# Editing a minibinder against a CarD-like domain

The target is a CarD-like/TRCF RNAP-interacting domain-containing protein from Bacillota.

Target sequence: MNKPSKSKEEKKDAPQFPTYKGKPLVRCGDVIYYGSMRDKYVIKLEIKSKKRVLDMDVADKVTIQLMYTDPDIRSRKQIVKSSIKDGLYLAMDIADAWLERALAE

Starting binder: SLTPQQKLIADLKKLIKENAEYLLFDPEMIAEVLVVLKNNKDSSKEKVRELIREVVNKYMKPQGYSLEKGKELAEKVIEVVEKYQ

Predicted complex (target, then binder):
Amino acid sequence: MNKPSKSKEEKKDAPQFPTYKGKPLVRCGDVIYYGSMRDKYVIKLEIKSKKRVLDMDVADKVTIQLMYTDPDIRSRKQIVKSSIKDGLYLAMDIADAWLERALAE
Amino acid sequence: SLTPQQKLIADLKKLIKENAEYLLFDPEMIAEVLVVLKNNKDSSKEKVRELIREVVNKYMKPQGYSLEKGKELAEKVIEVVEKYQ
């Protein structure tokens, strides 16, 4: 029986850290921070509920928050805008659009 | 004991962990692969394979994996899926 070998095919074809569409992404459980804290804005996503699809639990309701990164802004005032979307794929598309627009200002 | 679908899921989770450790949305990708299989029971093998390639590319490309790495993962996913056909 010939076993497949885990060779060198992924050594230079993978990111060194998580990214999405060229921007940093950090996930801790159901919370995702998208973008760089060195920029004026960052996105926070939070998976608020999950649904069952063919024996998989996948994200259902996902909040998206565009936030200032300035640590001197009080936490309740850091949220510029917020939305809830169905599914993580749509939520990431909206998050990227918000972040790109905000950073272009 | 695991059903065939649950065994497929376990194999896919292992494959992704071994080949794409920074892929953060693997439950969503696996779910979409399973939906492709469910909705295409009457489709040709090649149509199903192409749909799987599209799903894998949808998740790998935005997360910074090369085109070649995404194609490699897609073919490994297809191989695992076809073990259960």

All structures and effects on binding described here are computed predictions, and none is a laboratory measurement.

## Trial 1

The binder takes glycine in place of Tyr22 and histidine in place of Lys38. Tyr22 lies along the target's loop from Pro15 to Pro18, hydrogen-bonding to the Gln16 backbone, while Lys38 touches target Leu54. Is this pair positive, negative or null for affinity?

Prediction: Null, most likely. His38 still reaches Leu54, but Gly22 has no lasting contact. The tyrosine may matter less than its broad footprint suggests. The starting design remains the incumbent, the best so far.

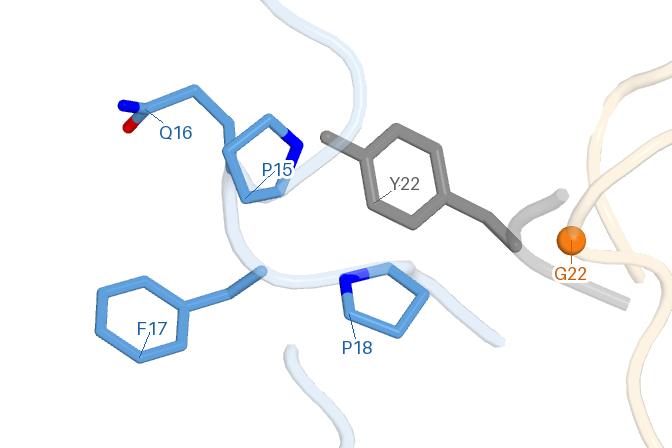
Glycine in place of Tyr22 beside target Pro15 to Pro18, with the old side chain gray, the new residue orange and target residues blue. Throughout, dashed lines are the polar contacts of just the one model drawn; the text follows the consensus of the predictions, so the two can differ.

## Trial 2

Leu34, in the binder's second helix, rests against target Leu54. What is the net effect on binding of phenylalanine in its place?

Prediction: No net effect. The ring keeps the contact, so either hydrophobic side chain seems to serve. Binder Gln5 loses its contacts while others form elsewhere, and the edit is set aside.

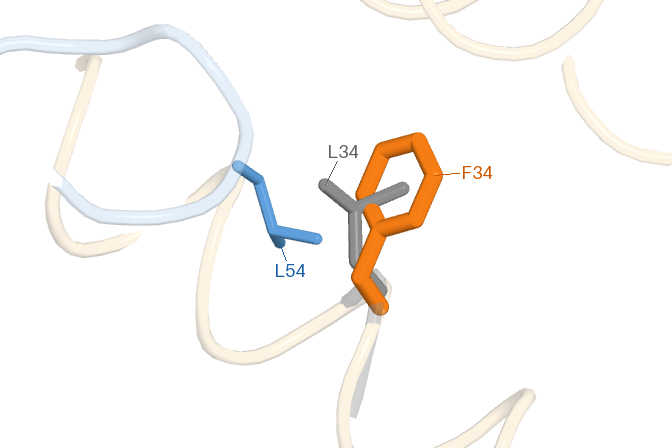
Phenylalanine in place of Leu34 near target Leu54, with the old binder superposed on the new pose.

## Trial 3

Glu72, in the binder's fourth helix, has no stable contact with the target. True or false: isoleucine in its place would favor binding.

Prediction: False; binding is about the same. Ile72 finds no steady partner either, which probably explains the indifference. The incumbent stands.

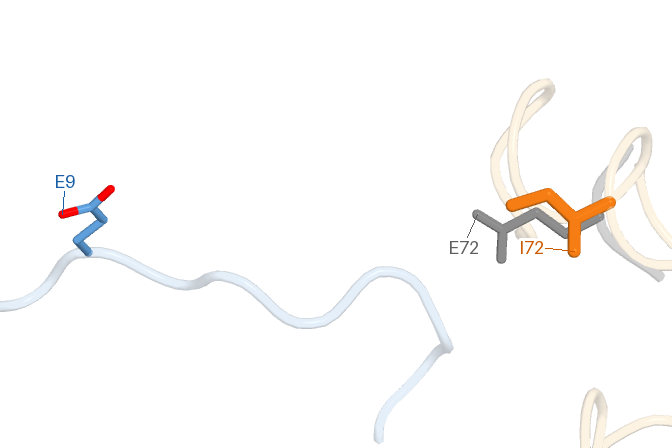
Isoleucine in place of Glu72, shown with target Glu9.

## Trial 4

Pro27, in the binder's second helix, only grazes target Met56, Asp57 and Val58. What affinity change is expected with asparagine in its place?

Prediction: An increase. Asn27 settles against Met56 and hydrogen-bonds to the backbone of Asp57. Proline has no hydrogen-bond donor, so the gain plausibly comes from giving this target strand a polar partner. This design becomes the incumbent.

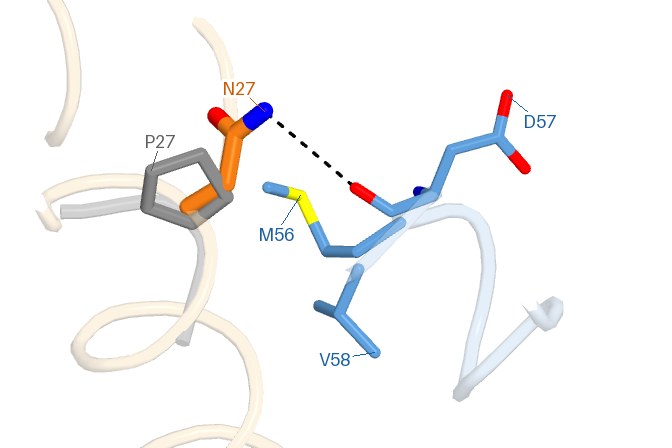
Asparagine in place of Pro27 beside target Met56, Asp57 and Val58.

## Trial 5

The binder takes asparagine in place of Gln5 and alanine in place of Lys58. Gln5, in the first helix, touches target Leu54 and hydrogen-bonds to its backbone and to Asp55. Lys58, in the third, leans on target Tyr89. Is binding gained or reduced?

Prediction: Reduced. Asn5 keeps the hydrogen bonds but no longer nestles against Leu54, Ala58 falls short of Tyr89, and binder Asn27 loses its backbone partner. Either shortened side chain could be responsible, and neither is kept.

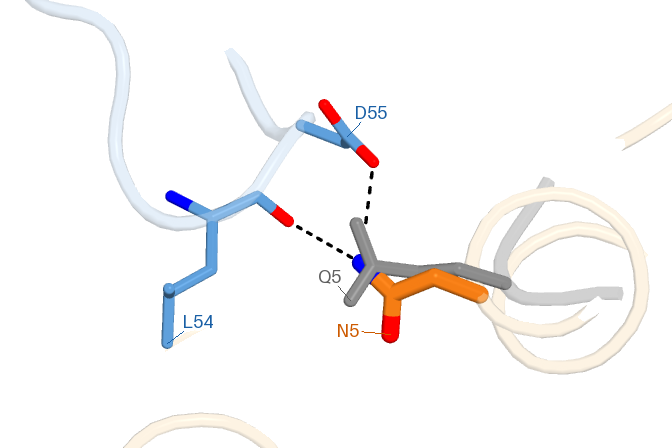
Asparagine in place of Gln5 near target Leu54 and Asp55.

## Trial 6

Binder Gln5 still hydrogen-bonds to target Asp55 and the Leu54 backbone. Would you rate arginine in its place as positive, negative or null for affinity?

Prediction: Null, most likely. Arg5 touches both residues and forms a salt bridge with Asp55, but gives up the backbone bond. The exchange appears roughly even, and Gln5 stays.

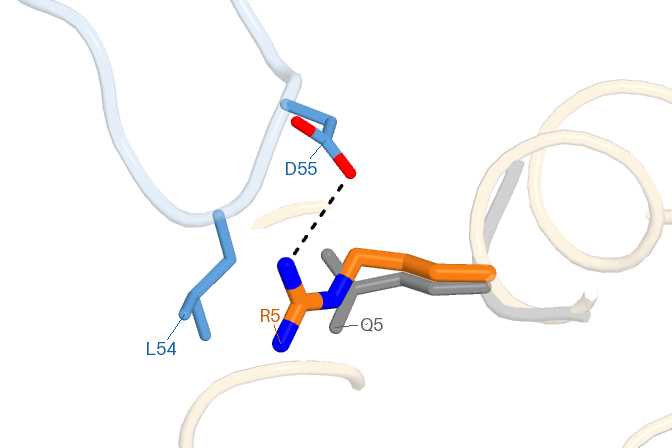
Arginine in place of Gln5 near target Leu54 and Asp55.

## Trial 7

The binder's second helix takes leucine in place of Glu28 and valine in place of Leu34. Glu28 lies against target Val58 and hydrogen-bonds to the Ala59 backbone, while Leu34 meets target Leu54. What is the net effect on binding?

Prediction: A large net loss. Val34 still touches Leu54, but Leu28 only brushes target Val58 and Tyr89, and its side chain cannot hydrogen-bond. Leaving the Ala59 backbone unpaired is a likely cost, though valine's weaker taste for helices may contribute. Both edits are dropped.

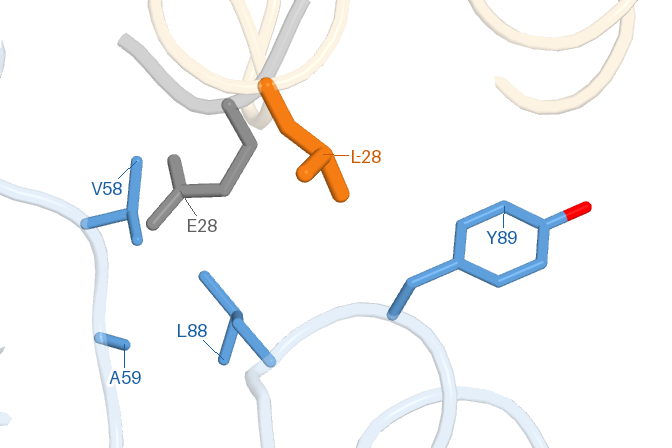
Leucine in place of Glu28 among target Val58, Ala59, Leu88 and Tyr89.

## Trial 8

Now come aspartate in place of binder Leu34, which contacts target Leu54, and tyrosine in place of binder Lys58, which contacts target Tyr89. True or false: relative to the incumbent, this pair would favor binding.

Prediction: False; it strongly disfavors binding. Both new residues keep the old partners, but binder Gln5 loses its hydrogen bonds. A carboxylate is a poor neighbor for leucine, which makes Asp34 a reasonable suspect, although Tyr58 cannot be cleared. The incumbent holds.

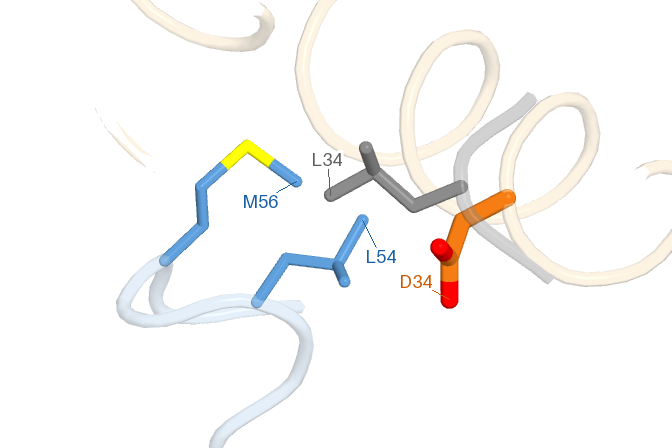
Aspartate in place of Leu34 near target Leu54 and Met56.

## Trial 9

The edits are tryptophan in place of Phe25 and phenylalanine in place of Lys58. Phe25 reaches from a binder loop into a hydrophobic patch of target Tyr20, Leu25, Leu88 and Met92, while Lys58 adjoins target Tyr89. What is the expected affinity change?

Prediction: A decrease. Trp25 trades Leu25 for Tyr89, which Phe58 also touches, and binder Leu24 shifts from target Pro18 toward Arg27 and Ile32. The larger ring may fit the patch less well, or the lysine may be missed. Neither edit is retained.

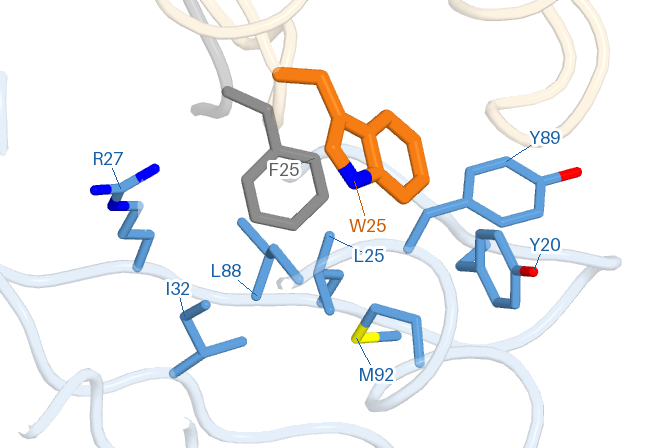
Tryptophan in place of Phe25 amid target residues including Tyr20, Leu25, Leu88, Tyr89 and Met92.

## Trial 10

The binder takes aspartate in place of Glu28, which engages target Val58 and the Ala59 backbone, and glutamate in place of Lys58, the neighbor of target Tyr89. Is binding gained or reduced?

Prediction: Reduced. Both new side chains merely skim the target, and the backbone bonds from binder positions 27 and 28 disappear. Aspartate has glutamate's charge but perhaps too little reach, though the charge reversal at 58 may also count. The incumbent is unchanged.

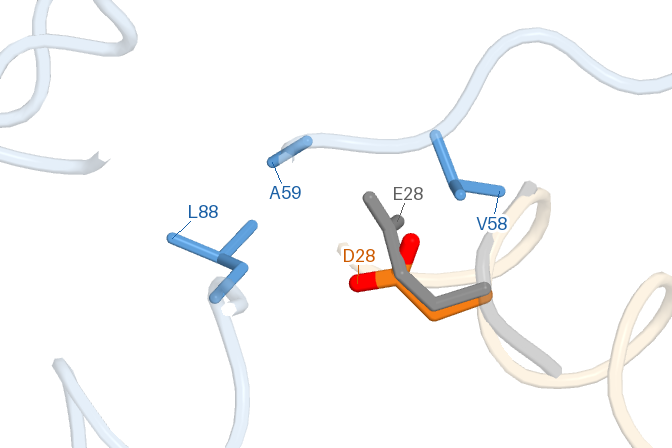
Aspartate in place of Glu28 near target Val58, Ala59 and Leu88.

## Trial 11

Consider tyrosine in place of Ile9 and lysine in place of Tyr22. Ile9, in the binder's first helix, sits against target Asp55 and Met56, and Tyr22 covers target Pro15 to Pro18. Is the pair positive, negative or null for affinity?

Prediction: Strongly negative, most likely. Tyr9 retains only Met56, and Lys22 only the bond to the Gln16 backbone. Since glycine at 22 was tolerated in Trial 1, losing that ring is unlikely to be the whole explanation. Bulk at 9 or the new charge at 22 may be the trouble, and both edits are discarded.

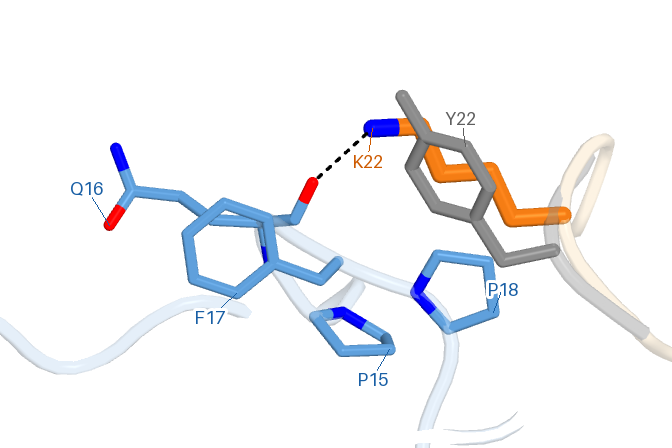
Lysine in place of Tyr22 beside target Pro15 to Pro18.

## Trial 12

Gln6, in the binder's first helix, is only marginally in contact with target Asp55. What is the net effect on binding of lysine in its place?

Prediction: No net effect. Lys6 comes to rest against Asp55 without forming a salt bridge. Opposite charges at an exposed edge may gain little because water already serves both. Gln6 stays.

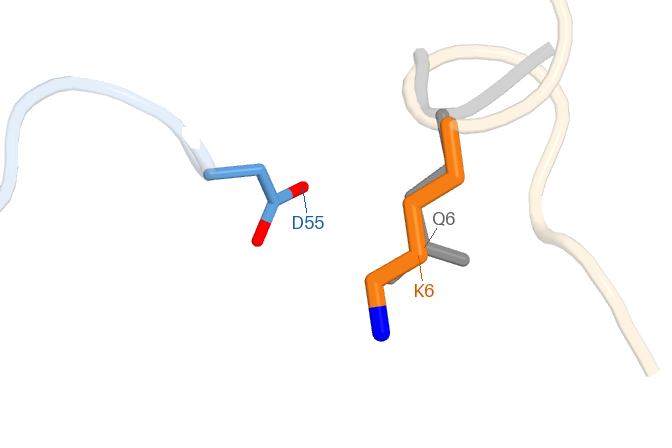
Lysine in place of Gln6 near target Asp55.

## Trial 13

The binder takes glutamine in place of Asn27 and leucine in place of Pro62. Asn27 touches target Met56 and bonds to the Asp57 backbone. Pro62, in a loop, lies against target Tyr20 and Lys21, with a backbone-to-backbone hydrogen bond to the latter. True or false: this pair would favor binding.

Prediction: False; binding falls sharply. Gln27 keeps Met56 but loses the hydrogen bond, and Leu62 leaves its old partners for target Tyr89. Glutamine may be too long, and proline may have held the loop in shape, but their shares cannot be separated. The incumbent remains.

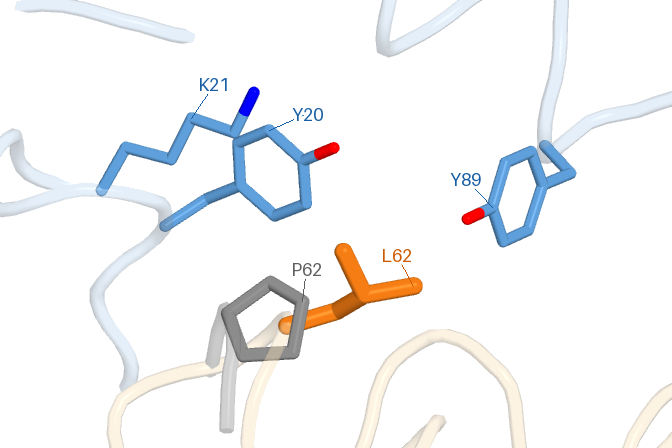
Leucine in place of Pro62 with target Tyr20, Lys21 and Tyr89.

## Trial 14

The edits are glutamine in place of Asn19 and isoleucine in place of Leu24. Asn19, in the binder's first helix, makes no lasting target contact. Leu24, in the following loop, touches target Pro18 and Leu25, and its backbone hydrogen-bonds to target Arg27. What is the expected affinity change?

Prediction: An increase. Ile24 keeps Leu25 and the backbone bond while exchanging Pro18 for target Met92, and binder Phe25 and Tyr59 now reach target Tyr89. Isoleucine's branching may seat the loop better against the target's helix. Gln19 remains out of contact but could help indirectly, so the credit belongs to the pair. Both enter the incumbent.

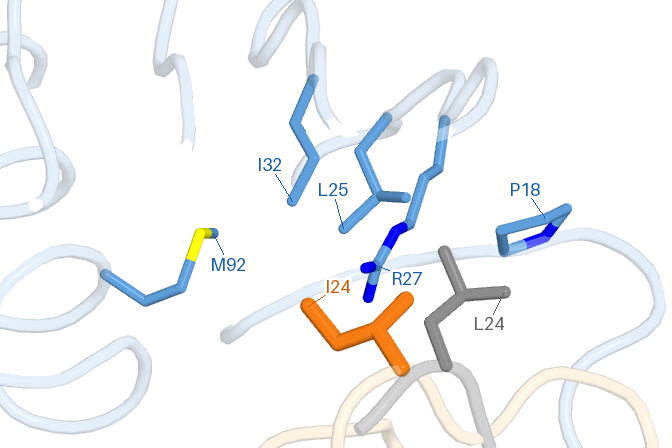
Isoleucine in place of Leu24 among target Pro18, Leu25, Arg27, Ile32 and Met92.

## Trial 15

The binder takes lysine in place of Pro4, in the first helix, and lysine in place of Glu54, in the third. Neither original residue steadily touches the target. Is binding gained or reduced?

Prediction: Neither; it is essentially unchanged. The lysines also stay clear of the target, so the added positive charge presumably has little to act on. They are not carried forward.

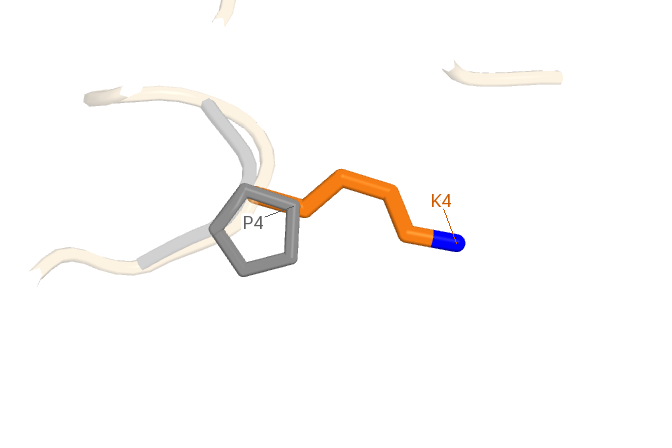
Lysine in place of Pro4, with no target residue near enough to be drawn.

## Trial 16

Val35, in the binder's second helix, lightly brushes target Val53 and Leu54. Is proline in its place positive, negative or null for affinity?

Prediction: Null, most likely. Pro35 sits against Leu54, while binder Glu28 slips off target Val58. Proline often disrupts a helix, and the contacts do not explain why it is tolerated here. Val35 stays.

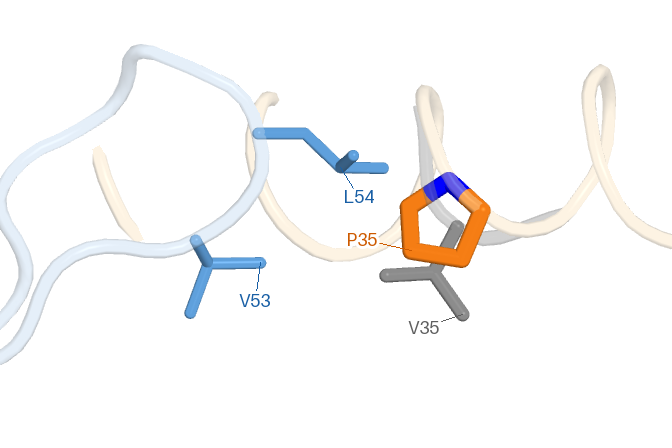
Proline in place of Val35 near target Val53 and Leu54.

## What this target wants from a binder

The best design overall comes from Trial 14. It carries Gln19, Ile24 and Asn27, has a confidently modelled interface, and is predicted to bind better than the starting design.

Final binder: SLTPQQKLIADLKKLIKEQAEYLIFDNEMIAEVLVVLKNNKDSSKEKVRELIREVVNKYMKPQGYSLEKGKELAEKVIEVVEKYQ

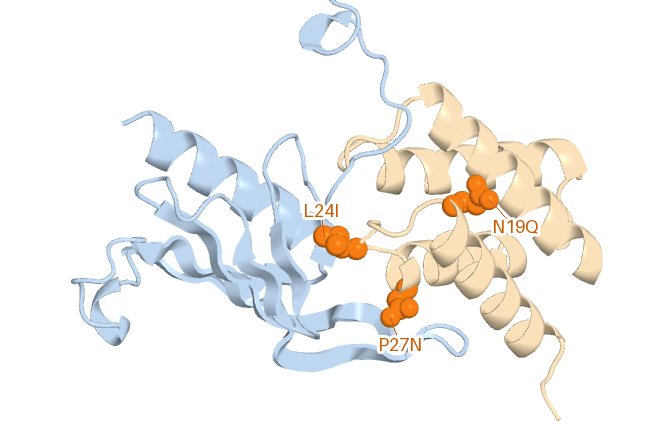
The final complex, with the target pale blue, the binder pale orange and side chains that differ from the start as orange spheres.

The predictions favor polar partners for the target's backbone at Asp57 and Ala59, supplied by binder Asn27 and Glu28. Asn27 is the only gain traced to a single edit. Length seems to matter, since pairs containing Gln27 or Asp28 lose these bonds and fare worse.

They also favor moderately sized hydrophobic side chains. Binder Ile24 and Phe25 together cover target Tyr20, Leu25, Leu88, Tyr89 and Met92, while binder Ile9, Ile30, Ala31 and Leu34 line target Val53 to Met56. Position 34 accepts phenylalanine, and position 5 suits a long polar residue, either glutamine or arginine. Binder Pro62, against target Tyr20 and Lys21, and Lys58, against target Tyr89, look worth keeping, though both were changed only in pairs.

With the same caution about paired edits, the predictions argue against larger rings at binder positions 9 and 25, leucine at 28 and a negative charge at 34. Extra positive charge near target Asp55, or away from the interface, brings no predicted benefit.